Fitting a nanobody to a bacterial MoaD/ThiS family protein

How can one binder suit both oily and charged surfaces? This site on a bacterial MoaD/ThiS family protein mixes nonpolar side chains, which favor burial, with an arginine and neighboring aspartates, which need water or polar partners. A charge that attracts one part may repel another.

The target sequence is: MASTLLIPTALRAFTDGQGKVTLEGHTVGQLVAALAARYPDIQPHLYDDAGALRSFINLYVGEHNIKTTGGLETPVSDGAEVLLVPAIAGGVGKAI

The starting nanobody is: ELQLVESGGGLVQAGGSLTVSCAASGRTSSIKDMGWSRQAPGKERELVAVIYWDDRTLYADTVKGRFTISRDNAKNTLYLQMNSLKPEDTAMYYCAASLKDDGSYLYWGQGTQVTVSG

In silico complex, binder last:
Amino acid sequence: MASTLLIPTALRAFTDGQGKVTLEGHTVGQLVAALAARYPDIQPHLYDDAGALRSFINLYVGEHNIKTTGGLETPVSDGAEVLLVPAIAGGVGKAI
Amino acid sequence: ELQLVESGGGLVQAGGSLTVSCAASGRTSSIKDMGWSRQAPGKERELVAVIYWDDRTLYADTVKGRFTISRDNAKNTLYLQMNSLKPEDTAMYYCAASLKDDGSYLYWGQGTQVTVSG
């Protein structure tokens, strides 16, 4: 039931300085929504005005970008770690 | 369709200041979020700053307090004002943008070189 979101340094000002946040959810989308509910000030950095995930956000479960595993519906197992990474780092957007 | 062209890079002494610009053309009415990243030789591209559609900003910790991102929507131009430059800021600086109708795709410029001599 509980999984950990790993928070990039640039966003930790919005999670009370925490680099890891334990949240409940069965999918990546549910974990991200739970993060935004706990820390409302992070919400503008995760979601646009239409409620869609910002294009500047990548999410990984293990080594897999969720774009290849079902997007926000990507399932997470109990105790999983989900990595939140700015998309304009690492060059991932360039490959597409 | 959307094109991003950076300019304003150059050689600057440590402690100095420089402004780089990114001119957007083409589908500029569809632009949503914009940002700057940088890549030094042999390193991965890293986030520098983002400015969102609603003008909220986000900065990497390594540049907070020294760099300022801004944009002029009438000119479709993104700016990065860099103050108190350090040799560690030496990199190719890239402009990036997302579009309203396809937020999963990023457009990139070709980059402008900033070299900070110590």
């Amino acid at each position: 039931m509980a999984s950990t979101l790993l928070i990039p340094t640039a966003l930790r000002a919005f999670t009370d300085g925490q680099g890891k946040v334990t949240l409940e959810g069965h999918t990546v989308g549910q974990l991200v929504a739970a993060l935004a509910a706990r820390y409302p000030d992070i919400q503008p950095h995760l979601y646009d005005d239409a409620g869609a995930l910002r294009s500047f956000i990548n999410l990984y479960v293990g080594e897999h970008n969720i774009k290849t595993t079902g997007g926000l519906e990507t399932p997470v197992s109990d105790g999983a770690e989900v990595l939140l990474v700015p998309a304009i780092a690492g060059g991932v957007g360039k490959a597409i | 369709e959307l094109q991003l062209v950076e300019s304003g890079g150059g050689l600057v002494q440590a402690g100095g200041s420089l402004t780089v610009s990114c001119a957007a053309s083409g589908r500029t009415s569809s632009i949503k979020d914009m940002g700057w990243s940088r890549q030094a030789p042999g390193k991965e591209r890293e986030l520098v700053a983002v400015i969102y559609w609603d003008d909220r900003t986000l900065y990497a910790d390594t540049v907070k307090g020294r760099f300022t991102i801004s944009r002029d929507n009438a000119k479709n131009t993104l700016y990065l004002q860099m103050n108190s430059l350090k040799p560690e800021d030496t990199a190719m600086y890239y402009c990036a943008a997302s579009l309203k109708d396809d937020g999963s795709y990023l457009y990139w410029g070709q980059g402008t070189q900033v070299t900070v001599s110590g």

All structures and outcomes here come from computer models and their evaluation, with nothing measured. Numbering runs sequentially along each chain, without an antibody scheme.

At the start, binder K32 and D33 in CDR1 form salt bridges with target D48 and R54, respectively. In CDR2, binder Y52 lies against target H45 and R54, while binder framework residues gather around target I88. Each round mutates the template, meaning the best design so far.

Round 1. What does Y52D do in the binder's CDR2?

Prediction: Y52D ranks lower than the starting design and is dropped. The tyrosine rests against target H45 and R54, whereas the aspartate variant cannot be placed reliably. A short, charged side chain probably cannot replace the ring's broad surface.

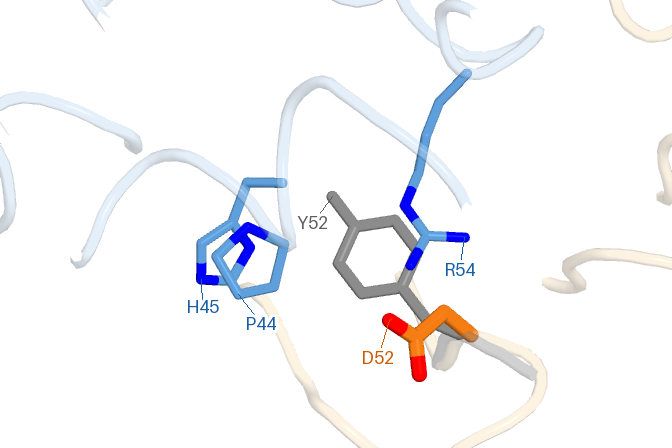
Y52D is overlaid on the earlier pose near target P44, H45 and R54, with the old side chain gray, the new one orange and target residues blue. These views use one predicted model apiece and draw its polar contacts as dashes; a bond that most other predictions lack is treated as absent in the text.

Round 2. How does Y59F+G103P, spanning CDR2 and CDR3, fare?

Prediction: Y59F+G103P is predicted to stabilize the complex and becomes the template. Before and after, binder position 59 only grazes target A10, as position 103 does target S55. Elsewhere, binder S37 gains a hydrogen bond to the backbone of target I88. Proline may stiffen CDR3, but neither mutation can be credited alone.

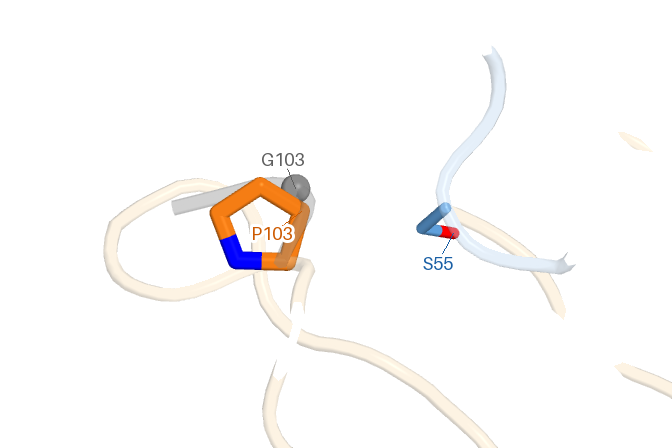
G103P is shown beside target S55.

Round 3. What happens with Y52H, which puts a smaller ring in CDR2?

Prediction: Y52H ranks far lower, so the template stands. The tyrosine's contacts with target H45 and R54 give way to an uncertain binding mode. Histidine is more polar and has less reach, which suggests that aromatic character alone is insufficient.

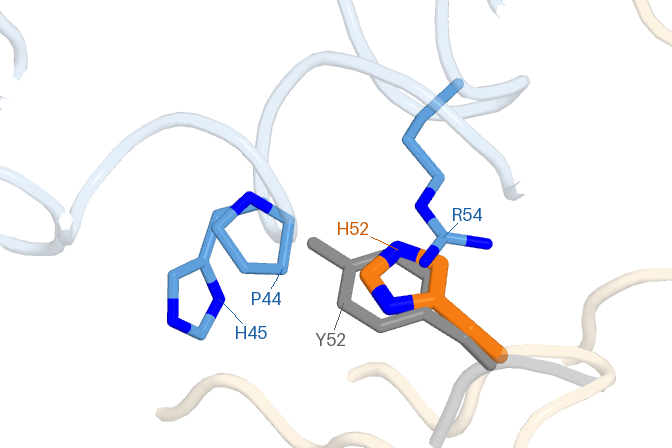
Y52H appears with target P44, H45 and R54.

Round 4. What follows from pairing two CDR2 mutations in Y52D+R56K?

Prediction: Y52D+R56K underperforms badly in silico and is discarded. In the template, binder Y52 meets target H45 and R54, and binder R56 meets target P44; the variant has no dependable placement. Lysine keeps the positive charge, but its effect cannot be separated from that of losing the tyrosine.

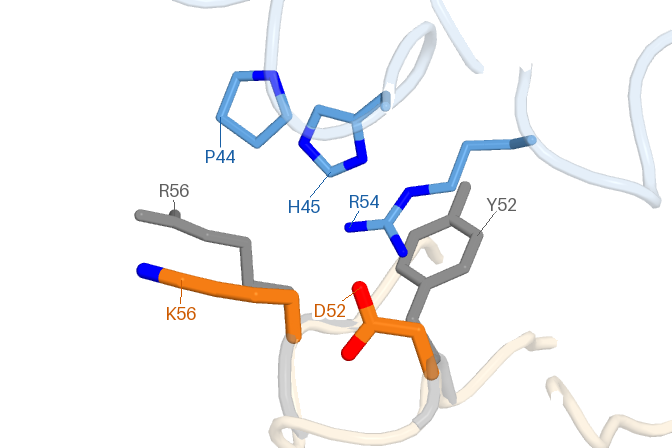
Y52D+R56K is laid onto the earlier pose beside target P44, H45 and R54.

Round 5. How does CDR2 respond to Y52W+D54A?

Prediction: Y52W+D54A is computed to be strongly unfavorable and is not kept. Binder D54 sits near the like charge of target D49, but it also forms a salt bridge with target R54. Alanine gives up both, while tryptophan may crowd the tyrosine's place by target H45 and R54. With no trustworthy model of the variant, either could be responsible.

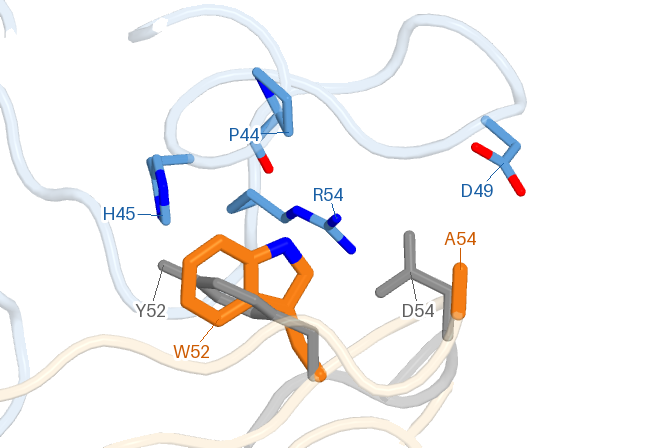
Y52W+D54A is superimposed on the earlier pose with target P44, H45, D49 and R54.

Round 6. What comes of removing a CDR1 side chain with M34G?

Prediction: M34G is predicted to diminish binding, and methionine stays. Both residues make only glancing contact with target F56, and binder L106 even gains contact with target I88. The contacts do not explain the loss; glycine may weaken the nanobody's core or loosen the loop.

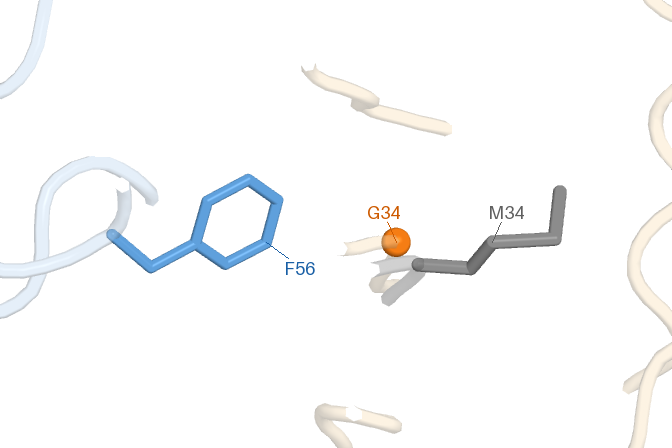
M34G is shown near target F56.

Round 7. What is the effect of enlarging two CDR2 residues with Y52W+L58Y?

Prediction: Y52W+L58Y ranks far below the template and is set aside. Binder L58 nestles among target A10, L11 and H45, and binder Y52 also touches that histidine. The variant finds no convincing arrangement, perhaps because the larger rings do not fit, though neither mutation is isolated.

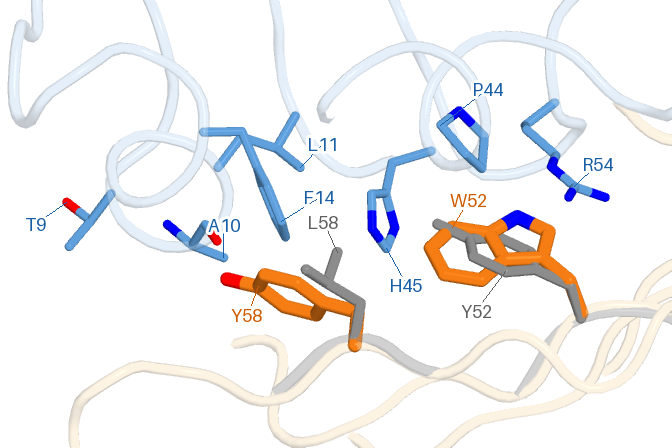
Y52W+L58Y is placed on the earlier pose among target T9, A10, L11, F14, P44, H45 and R54.

Round 8. How does K100R in CDR3 compare?

Prediction: K100R ranks about level with the template, which is retained. Neither side chain keeps a lasting contact with the target, so exchanging one positive residue for another plausibly leaves the interface undisturbed.

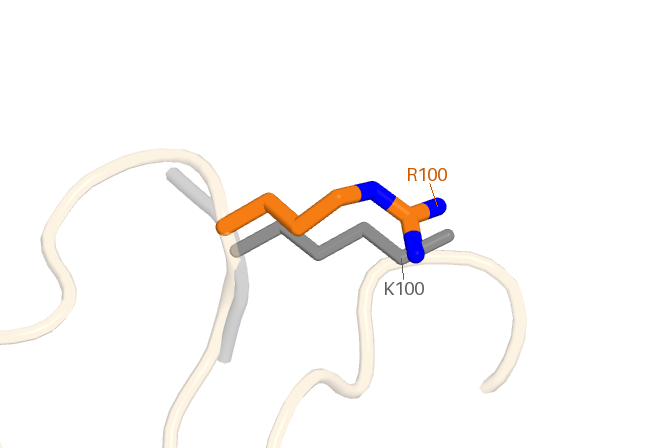
K100R is shown with no target residue close enough to draw.

Round 9. What does reversing a CDR2 charge with R56D do?

Prediction: R56D is predicted to destabilize the complex severely and is dropped. Arginine lies against target P44, while the aspartate variant has no reliable pose. Aspartate lacks arginine's long carbon stem, which is probably what suits the nonpolar proline ring.

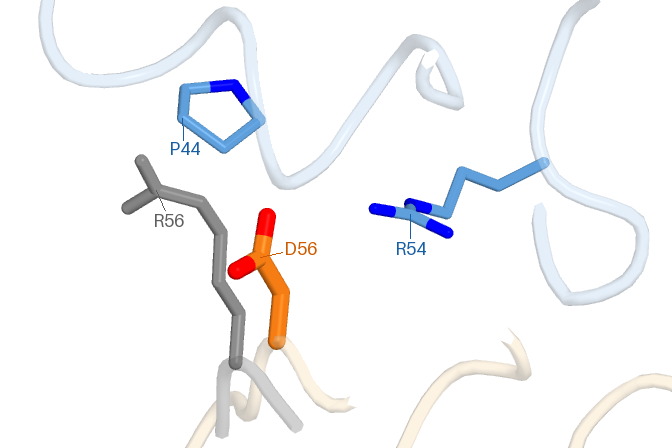
R56D appears beside target P44 and R54.

Round 10. How does K32E+Y105R, in CDR1 and CDR3, turn out?

Prediction: K32E+Y105R underperforms by a wide margin in silico, leaving the template unchanged. Binder K32 pairs with target D48, whereas binder Y105 merely brushes target I96. The variant cannot be positioned with confidence. Turning a salt bridge into repulsion is a likely cause, although Y105R may contribute.

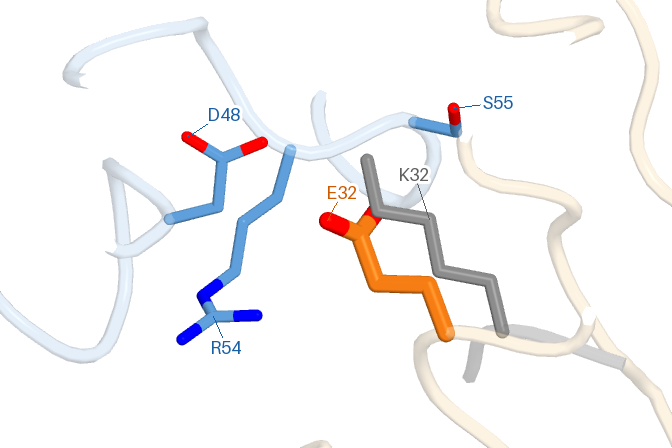
K32E is shown with target D48, R54 and S55.

Round 11. What about D33L+S98K, also in CDR1 and CDR3?

Prediction: D33L+S98K is computed to be highly unfavorable and is discarded. Binder D33 and S98 both hydrogen-bond to target S55, and D33 also leans on target F56. No credible pose emerges for the variant. Leucine's side chain cannot hydrogen-bond and lysine is much longer than serine, so either could disrupt this polar cluster.

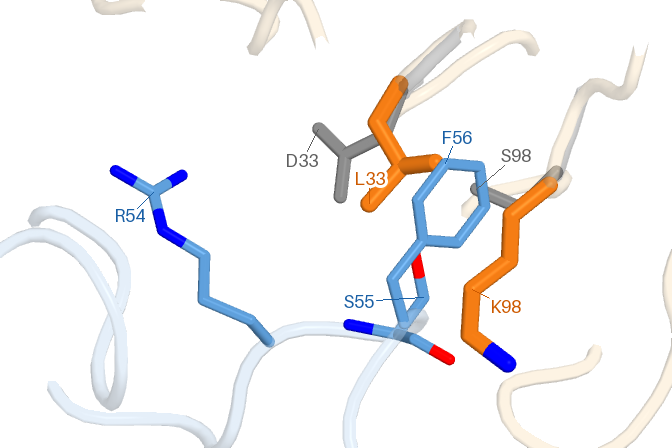
D33L+S98K is overlaid on the earlier pose near target R54, S55 and F56.

Round 12. What happens when W53D trades a large CDR2 ring for an acid?

Prediction: W53D is predicted to boost binding and joins the template. Tryptophan only skims target D48, D49 and R54, but aspartate forms a salt bridge with that arginine. Binder D33 also gains a bridge to target R54, and binder P103 a backbone hydrogen bond to target S55. The hydrogen bonds from binder D33 to target S55 and binder S37 to target I88 disappear. The new pairings apparently outweigh those losses.

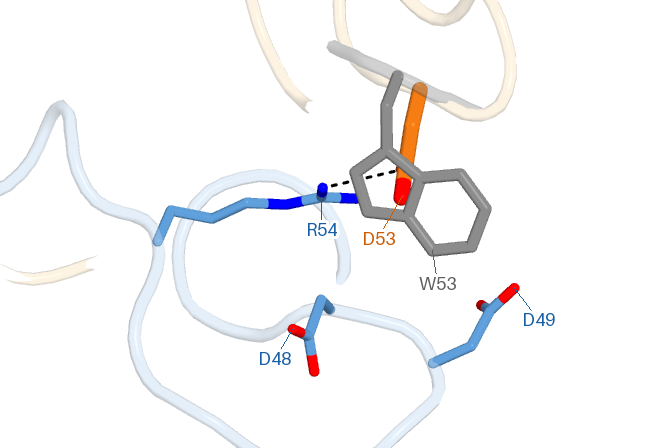
W53D is drawn with target D48, D49 and R54.

Round 13. How does R56L+S104D, in CDR2 and CDR3, fare?

Prediction: R56L+S104D outperforms the template in silico and replaces it. Leucine keeps the contact with target P44 and adds target H45. Binder position 104 exchanges a backbone hydrogen bond to target K67 for packing against it. A nonpolar residue beside two rings and an acid near a lysine both make chemical sense, but their shares are unknown.

Elsewhere, binder D33 and S37 recover their hydrogen bonds, and D33 loses its bridge to target R54. Packing is also lost between binder K32 and target D48, and between binder Y52 and target H45.

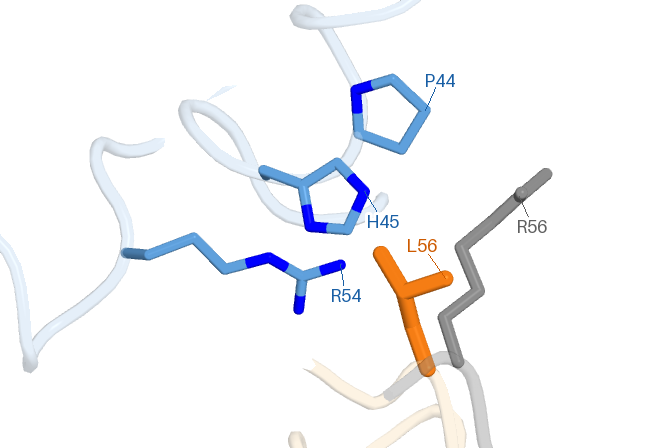
R56L is shown with target P44, H45 and R54.

Round 14. What does switching isomers with L58I do in CDR2?

Prediction: L58I ranks far lower, so leucine stays. Leucine reaches target A10, L11 and H45, while isoleucine retains only H45. Branching closer to the backbone seems to withdraw the side chain from this nonpolar patch, even though its size is unchanged.

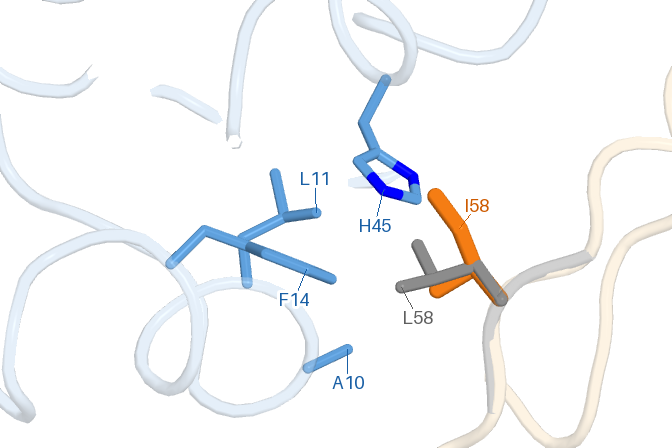
L58I appears among target A10, L11, F14 and H45.

Round 15. How does a CDR2 ring introduced by L56Y compare?

Prediction: L56Y is predicted to diminish binding sharply and is not kept. Tyrosine preserves leucine's contacts with target P44 and H45 and adds a hydrogen bond to the histidine, so the contacts do not account for the result. Its bulk may impose a cost that the extra bond cannot repay.

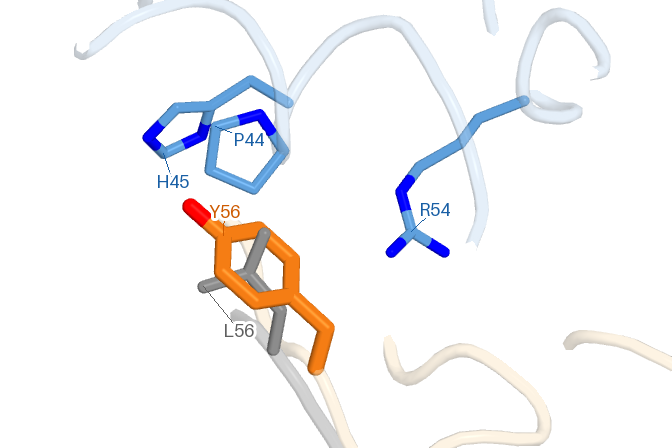
L56Y is drawn beside target P44, H45 and R54.

Round 16. What does Y52E do by placing a CDR2 glutamate near target R54?

Prediction: Y52E is computed to be very unfavorable, and the template holds. Tyrosine lies along target R54, whereas the glutamate variant has no well-defined placement. An opposite charge apparently cannot substitute for the ring's fit against this arginine.

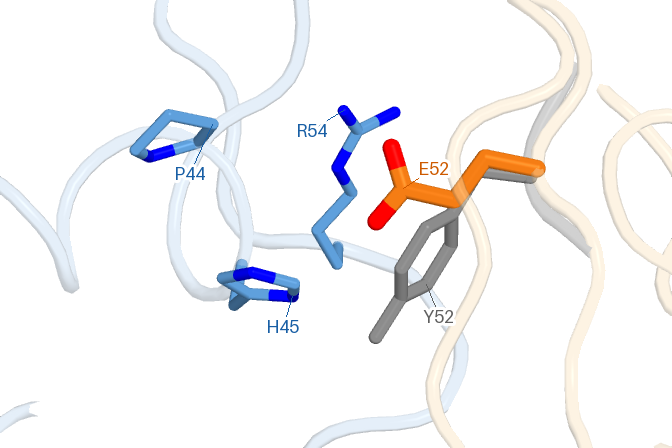
Y52E is laid onto the earlier pose with target P44, H45 and R54.

The best design overall comes from round 13 and carries W53D+R56L+Y59F+G103P+S104D. It ranks far higher than the start, and its interface is predicted with moderate confidence.

Its sequence is: ELQLVESGGGLVQAGGSLTVSCAASGRTSSIKDMGWSRQAPGKERELVAVIYDDDLTLFADTVKGRFTISRDNAKNTLYLQMNSLKPEDTAMYYCAASLKDDPDYLYWGQGTQVTVSG

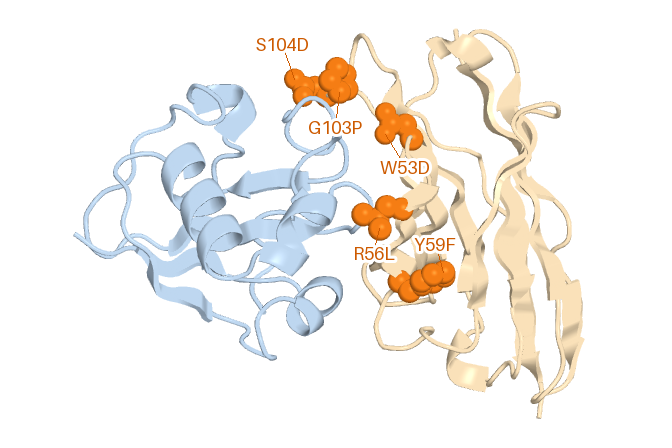
The whole final complex shows the target in pale blue and the binder in pale orange, with side chains that differ from the start as orange spheres.

The predictions favor a binder that surrounds target R54 with tyrosine at 52 and aspartates at 53 and 54. They also favor leucine at binder 56, against target P44 and H45, and at binder 58, against target A10, L11 and H45. The preferred design keeps positive K32 opposite target D48 and small, polar D33 and S98 beside target S55, although these were changed only in pairs. Binder F59, P103 and D104 are likewise supported only in combination.

Binder L47, V50, L106 and W108 cover target F56 and the stretch from P86 to I88, while binder S37 and R45 hydrogen-bond to the target backbone; these positions remain untested. The predictions argue against replacing binder Y52, putting aspartate or tyrosine at 56, moving the branch at 58, or reducing M34 to glycine. Added charge looks most useful where it gains a partner without displacing a side chain that already fits closely.